# Reading the interface of a minibinder against an HxlR-type protein

The starting design is a helical minibinder of 92 residues. It sits with its second and third helices, and the loop between them, against an HTH hxlR-type domain-containing protein from Bacteroidales.

Target sequence: MYVKKNPMDYSDCPVRIAIDVLSSSWNAWLISEISKGVVRPCDLQRSISIAPKRVLTKQLGELEKMGILEKKVYPVLPLKVEYSLTEAGKGLIPIIDQMWQWGDHYKEDYINNTKLI

Starting design: SEEEAENAGLSKPQKLAKLNREAKDNYDEVKDDSQELIADFEKAAKANEGDDSEHPDKIGAKDVRDFRAEGQSQLNIVLSVFRELKARILAQ

Structure prediction before any mutation:
């Protein structure tokens, strides 16, 4: 029997909200760096240097639209822009920390179990 | 503030001239950076033509339009900050 879900109704599985927020390649890393005080776009790019600038730029904008980040523009020149975590974004920090600990603990098992696929 | 310290001893015309130079330099930098990144977005979008895969990081035509709008928004913010700072000097 097929049950059609409402696209904007997360009441059946609110865990999916966190999965959706963290589904892009660099979102967890961006959130973590911002929590540590790396808040300027140029510093984030430098810290996550393996990520293409275009992808980080897109992901920062998406996190802002989702309400995970706030963008602050200072009335100075040269233009100074900083990101910060919203209350929702701060709530993701312990989740990301536990995901990191879990991944670090099981990474060799995961690599071995998926090596032949 | 550091800007107030830097402006110490400057006349109103000297403050305005300094502000004009700083605003122009920053506007040109943001414009050049934006144009470079737009070109990178366009290259990525063309490389993805014919790729039907679903990927959260995939760059498409909508992303090019969104970033072009973001680049214009950044330029508008530089001009808005310039006008605000100019008004503060003129009110002194």
């Amino acid at each position: 029997m097929y049950v059609k879900k409402n696209p904007m109704d997360y009441s059946d599985c609110p865990v999916r909200i966190a999965i959706d927020v963290l589904s892009s390649s660099w979102n967890a890393w961006l959130i973590s760096e911002i929590s540590k005080g790396v808040v300027r776009p140029c510093d984030l790019q430098r810290s996550i240097s393996i990520a293409p600038k275009r992808v980080l730029t897109k992901q920062l904008g998406e996190l802002e639209k989702m309400g995970i980040l706030e963008k602050k523009v200072y009335p100075v020149l040269p233009l100074k822009v900083e990101y910060s975590l919203t209350e929702a974004g701060k709530g993701l920090i312990p989740i990301i920390d536990q995901m990191w600990q879990w991944g670090d603990h099981y990474k060799e098992d995961y690599i071995n179990n998926t090596k032949l696929i | 503030s550091e800007e107030e310290a830097e402006n110490a001893g400057l006349s109103k015309p000297q403050k305005l001239a300094k502000l004009n130079r700083e605003a122009k330099d920053n506007y040109d930098e943001v414009k050049d950076d934006s144009q470079e990144l737009i070109a990178d977005f366009e290259k990525a979008a063309k490389a993805n033509e014919g790729d039907d895969s679903e990927h959260p990081d995939k760059i498409g035509a909508k992303d090019v339009r969104d970033f072009r709008a973001e680049g214009q928004s950044q330029l508008n913010i530089v001009l808005s900050v310039f006008r605000e700072l100019k008004a503060r000097i003129l009110a002194q």

The binder's helix 2 lies along target Lys53, Arg54 and Thr57, and its loop meets target Ser23 to Ser25. Helix 3 runs from target Lys58 past Lys71 to a largely nonpolar stretch, Val73 to Leu79. Every structure and binding outcome here comes from computation, with nothing measured. Each mutant carries a swap in the binder and is compared with the running best, initially the starting design.

## Mutant 1

Problem: Binder Ala44, in helix 2, rests against target Arg54. Does A44W reduce affinity for the target?

Solution: Yes, predicted affinity falls sharply, and the starting design stays. The mutant has no reliable modelled placement, so its contacts cannot be read. Tryptophan may simply be too bulky to fit beside Arg54.

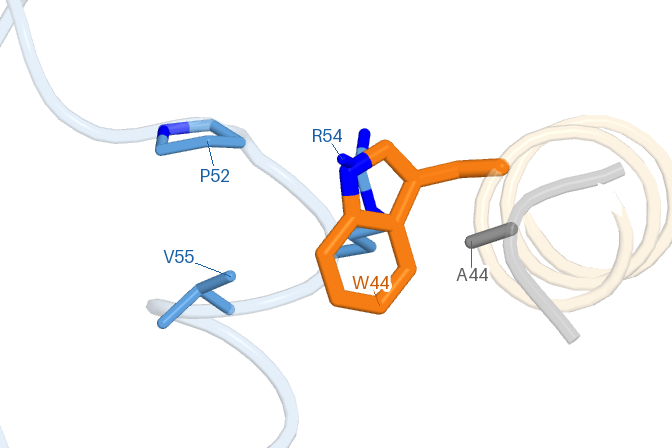
A44W is laid onto the earlier design's pose, with the old side chain gray, the new one orange, and target Pro52, Arg54 and Val55 blue. Each close-up shows one of several predicted models, with close polar atoms joined by dashes; some don't hold up in repeat predictions, and the text doesn't count them.

## Mutant 2

Problem: Binder Lys58, in the loop, hydrogen-bonds through its backbone to the target's own Lys58. Can I order K58E without worrying about losing binding?

Solution: Yes, binding is predicted to hold steady, though the swap is not kept. The backbone bond survives the charge reversal, suggesting that the side chain matters little. Binder Pro56 gains backbone bonds to target Lys58 and Gln59, while binder Asp57 loses its bond to Gln59 and binder Ile77 leaves target Val73.

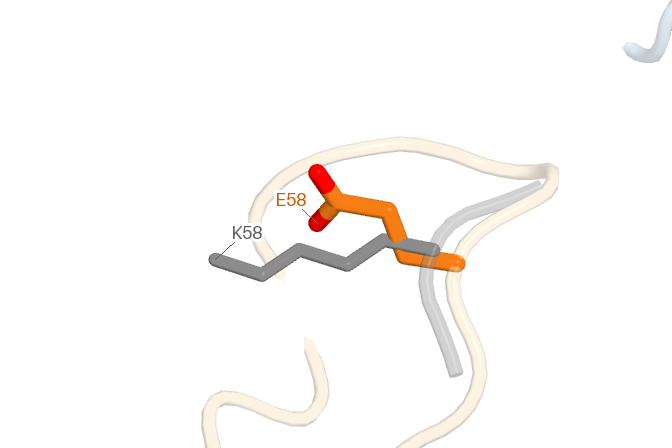
K58E is shown with no target residue near enough to draw.

## Mutant 3

Problem: Binder Leu37, in helix 2, lies against target Lys53, Arg54 and Thr57. Is the L37Q mutant a weaker or stronger partner?

Solution: Neither, by prediction, so leucine stays. Glutamine still touches Lys53 and hydrogen-bonds to Thr57. Binder Asp33 gains a salt bridge to Lys53, and binder Phe41 reaches Thr57. These additions may offset the loss of leucine's nonpolar surface.

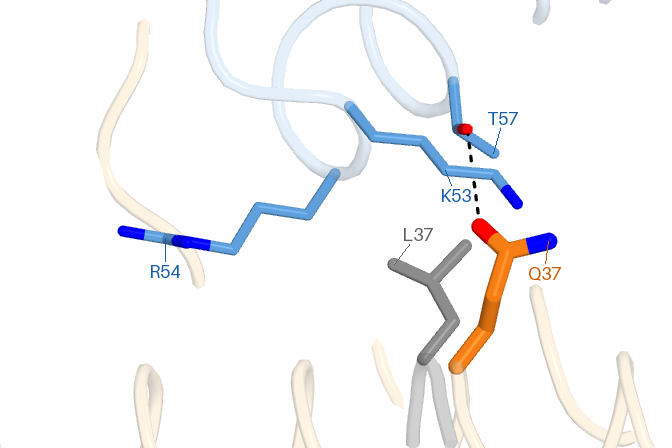
L37Q is shown beside target Lys53, Arg54 and Thr57.

## Mutant 4

Problem: Binder Leu85, late in helix 3, contacts target Val76 and Leu77. Does L85R cost us anything in binding?

Solution: No, it gains predicted binding and becomes the running best. Arginine only grazes target Pro75, Val76 and Leu77, but binder Asn26 and Val78 now meet Leu77, and binder Phe41 meets target Thr57. Arginine's own contacts do not explain the gain, which may come from neighbors settling closer.

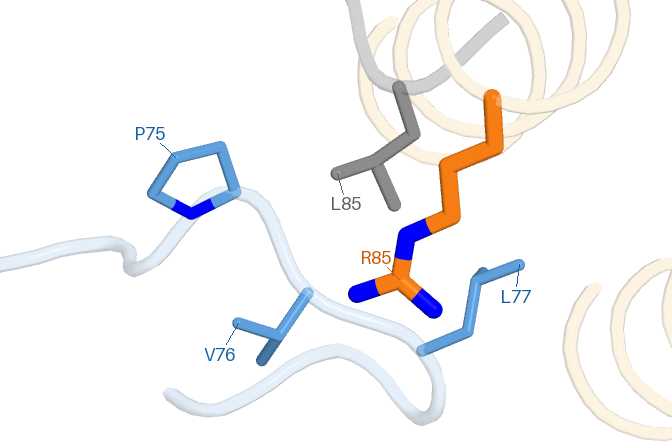
L85R is shown with target Pro75, Val76 and Leu77.

## Mutant 5

Problem: Binder Glu70, in helix 3, forms a salt bridge with target Lys71. What is the verdict on E70D?

Solution: Neutral in the prediction, and it is not carried forward. The shorter aspartate still reaches Lys71, which may be why little changes. Binder Phe67 adds contact with target Lys58.

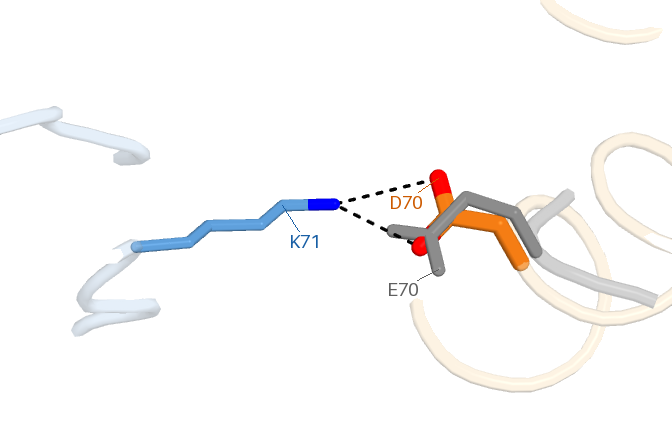
E70D is shown with target Lys71.

## Mutant 6

Problem: Suppose I introduce E70V, replacing that same acidic partner of target Lys71 with a nonpolar residue. What happens to binding?

Solution: Computed binding stays put, as does the running best. Valine hardly reaches Lys71, while binder Pro56 gains a backbone bond to target Gln59. The salt bridge seems dispensable, perhaps because pairing charges barely repays the cost of taking them out of water.

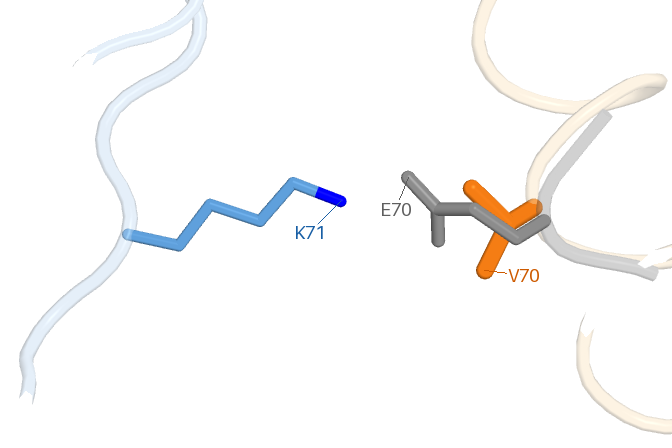
E70V is shown beside target Lys71.

## Mutant 7

Problem: Binder Asn26, in helix 2, touches target Leu77 and Pro78 and hydrogen-bonds to the backbone of Leu79. Does N26A reduce affinity?

Solution: No, predicted affinity seems steady, and asparagine is retained. Alanine loses the hydrogen bond but still touches Leu77 and Pro78, and binder Val30 now meets Leu79. Nonpolar contact may be enough along this target loop.

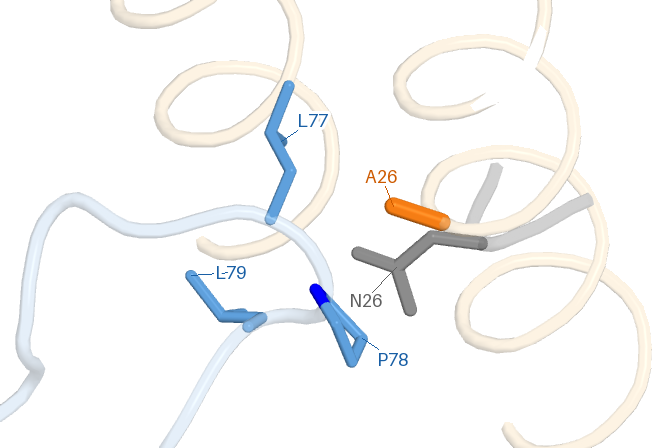
N26A is shown with target Leu77, Pro78 and Leu79.

## Mutant 8

Problem: Binder Asp57, in the loop, hydrogen-bonds to target Gln59 and to both the side chain and backbone of Ser25, and leans on Val55. Can I order D57E without losing binding?

Solution: Yes, binding is expected to hold, with no change of running best. Of those contacts, the longer glutamate keeps only a bond to Ser25, and binder Pro56 slips off target Ser23. The contacts do not explain why these losses are tolerated.

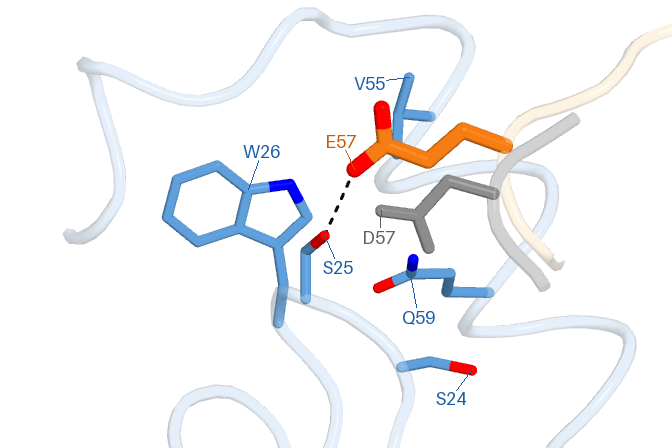
D57E is shown among target Ser24, Ser25, Trp26, Val55 and Gln59.

## Mutant 9

Problem: Binder Glu54, in the loop, brushes target Tyr2 and Lys4. Does E54D make a weaker or stronger partner?

Solution: Apparently neither, as modelled, and the swap is set aside. Aspartate makes only glancing contact with target Lys5. Both acids are probably too peripheral for their length to matter.

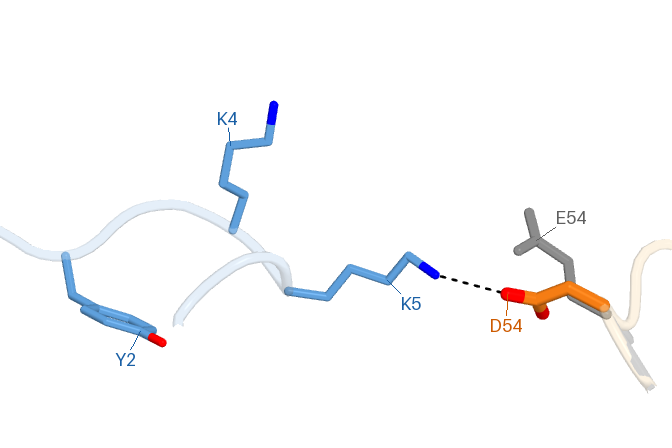
E54D is shown near target Tyr2, Lys4 and Lys5.

## Mutant 10

Problem: Binder Gln74, in helix 3, sits against target Leu79. Does Q74L cost us any binding?

Solution: There is no predicted cost or gain, so glutamine stays. Leucine touches both Val73 and Leu79 of the target, but binder Val78 loses contact with target Leu77. Nonpolar contact seems to be traded from one place to another.

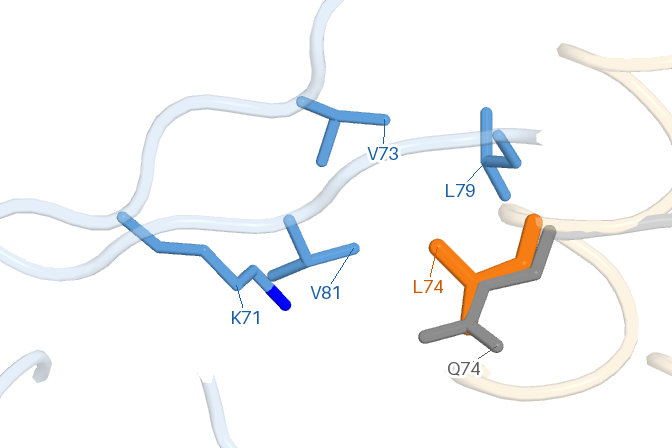
Q74L is shown with target Lys71, Val73, Leu79 and Val81.

## Mutant 11

Problem: Binder Leu37 still spans target Lys53, Arg54 and Thr57 from helix 2. What is the verdict on L37S?

Solution: Detrimental to predicted binding, so it is dropped. Serine just skims Lys53. Since glutamine is tolerated here, the likely trouble is reach more than polarity: serine is too short to cover this part of the target helix.

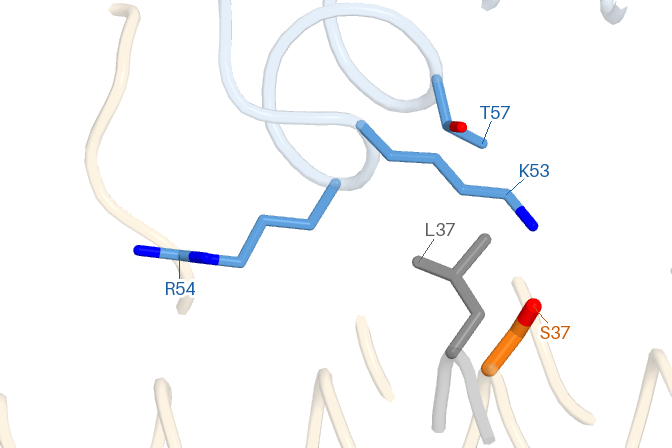
L37S is shown facing target Lys53, Arg54 and Thr57.

## Mutant 12

Problem: In the running best, binder Ala44 of helix 2 makes only faint contact with target Arg54. What happens to binding if I introduce A44D?

Solution: Predicted binding increases, and A44D/L85R becomes the running best. Aspartate lies against Arg54 and forms a salt bridge, taking over from binder Asp40. In the binder's loop, Pro56 gains a backbone bond to target Gln59 and Asp57 touches and hydrogen-bonds to target Ser24, though Ile59 leaves target Lys58. A small acid plausibly complements the arginine where tryptophan would crowd it.

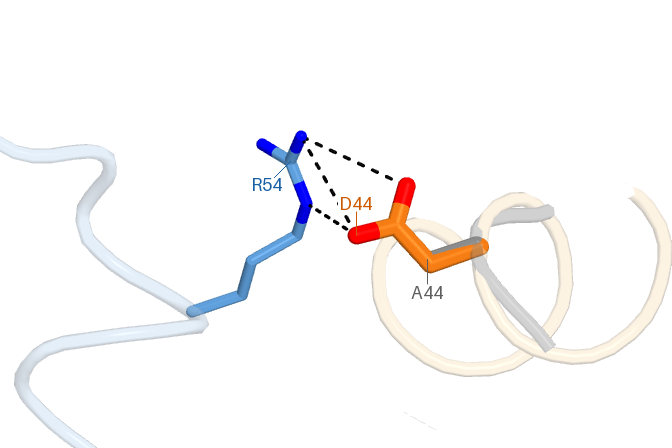
A44D is shown with target Arg54.

## Mutant 13

Problem: Binder Arg85, in helix 3, lightly touches target Val76 and Leu77. Does R85P reduce affinity?

Solution: Yes, modelled affinity decreases, and arginine stays. Proline makes no lasting target contact. Binder Phe82 picks up Leu77, but binder Asn26 loses target Pro78 and its bond to Leu79, and binder Val81 loses Val76. Proline lacks the backbone amide hydrogen that a helix uses, so it may distort helix 3 and unsettle its neighbors.

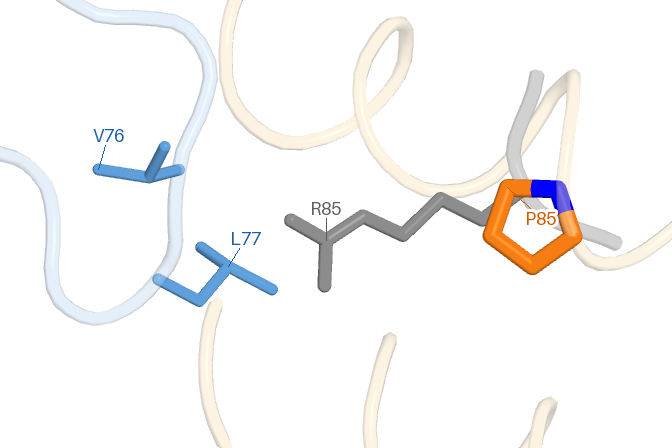
R85P is shown with target Val76 and Leu77.

## Mutant 14

Problem: Binder Pro56, in the loop, nestles against target Ser23 and Ser24, with a backbone bond to Gln59. Can I order P56N without worrying about binding?

Solution: No, binding is predicted to drop, and proline is kept. Asparagine only brushes target Ser24 and Lys58, and binder Asp57 loses contact with target Val55. Proline's ring probably supplies both contact surface and a restraint on the loop's shape.

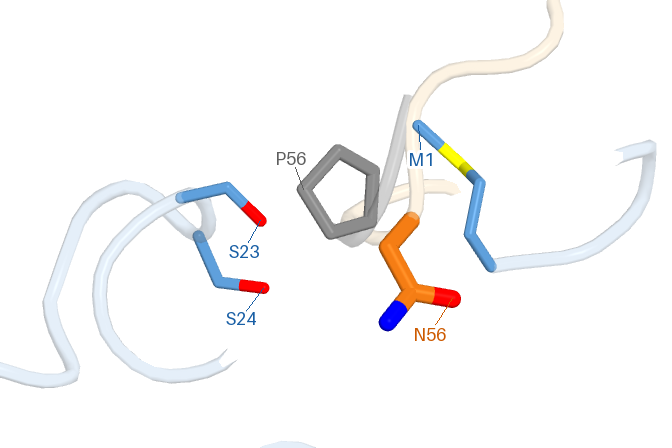
P56N is shown near target Met1, Ser23 and Ser24.

## Mutant 15

Problem: Binder Lys58 still bonds to target Lys58 through the loop backbone. Is the K58L mutant a weaker or stronger partner?

Solution: Neither, in the prediction, and the running best stands. Leucine keeps the same bond. Basic, acidic and nonpolar residues all fare alike here, which fits a contact that depends on the main chain.

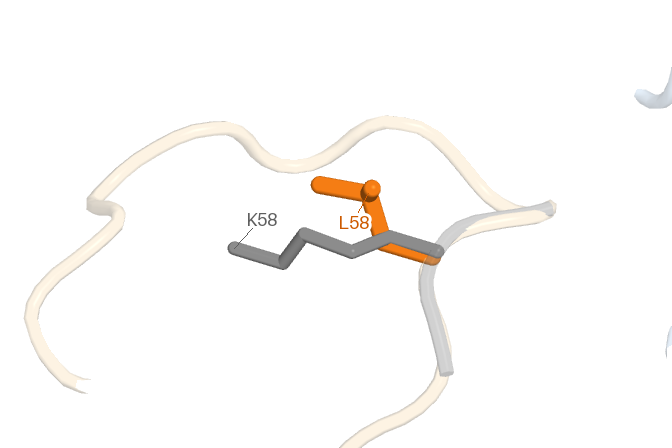
K58L is shown without target residues, none being close enough to draw.

## Mutant 16

Problem: Binder Phe41, in helix 2, presses against target Arg54. Does F41A cost us anything in binding?

Solution: No, computed binding improves, and the swap joins the running best. Alanine scarcely touches Arg54, but binder Phe67 now reaches it, and binder Ile59 regains target Lys58. Removing the ring may let these neighbors fit more closely against the target helix.

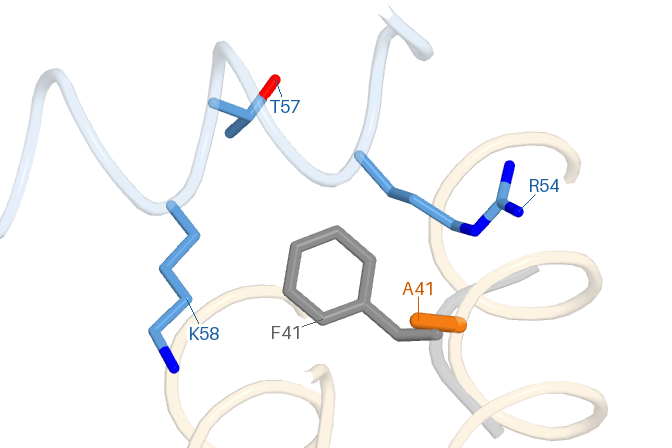
F41A is shown with target Arg54, Thr57 and Lys58.

## Mutant 17

Problem: Binder Gln74, in helix 3, again rests on target Leu79. What is the verdict on Q74E?

Solution: Neutral, as predicted binding goes, and it is not kept. Glutamate is similar in size and preserves the Leu79 contact. With leucine also tolerated, the side chain's carbon portion probably matters more than its tip.

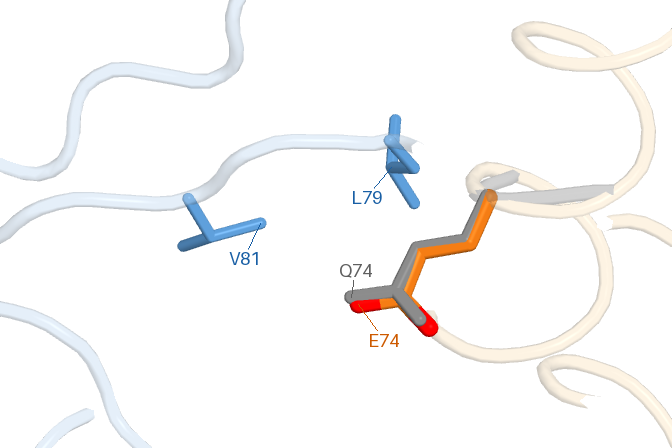
Q74E is shown beside target Leu79 and Val81.

## What the target wants

The overall best is F41A/A44D/L85R. It is predicted to bind far better than the starting design, with a confidently modelled interface.

Final design: SEEEAENAGLSKPQKLAKLNREAKDNYDEVKDDSQELIADAEKDAKANEGDDSEHPDKIGAKDVRDFRAEGQSQLNIVLSVFRERKARILAQ

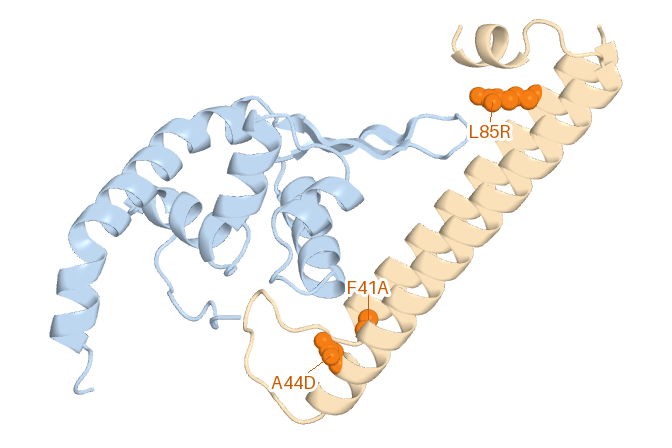
The whole final complex shows the target in pale blue and the binder in pale orange, with the side chains of F41A/A44D/L85R as orange spheres.

Around target Lys53, Arg54 and Thr57, the predictions favor a small acid at binder position 44, alanine over phenylalanine at 41 (tested only with Asp44 present), and the reach of leucine or glutamine at 37. Binder Ile59, Asp63 and Phe67 also contact this target helix, though none is varied.

At target Ser23 to Ser25, they favor proline at binder position 56, beside either acid at 57. The target's nonpolar stretch from Val73 to Leu79 is covered by binder Asn26 and Gln74 and by the unvaried Ile77, Val78 and Val81. At its edge, arginine is favored at binder position 85.

Binder positions 26, 54, 58, 70 and 74 accept the alternatives tried with little predicted effect. The predictions argue against tryptophan's bulk at 44, a side chain as short as serine at 37, asparagine in place of the loop's Pro56, and proline within the helix at 85.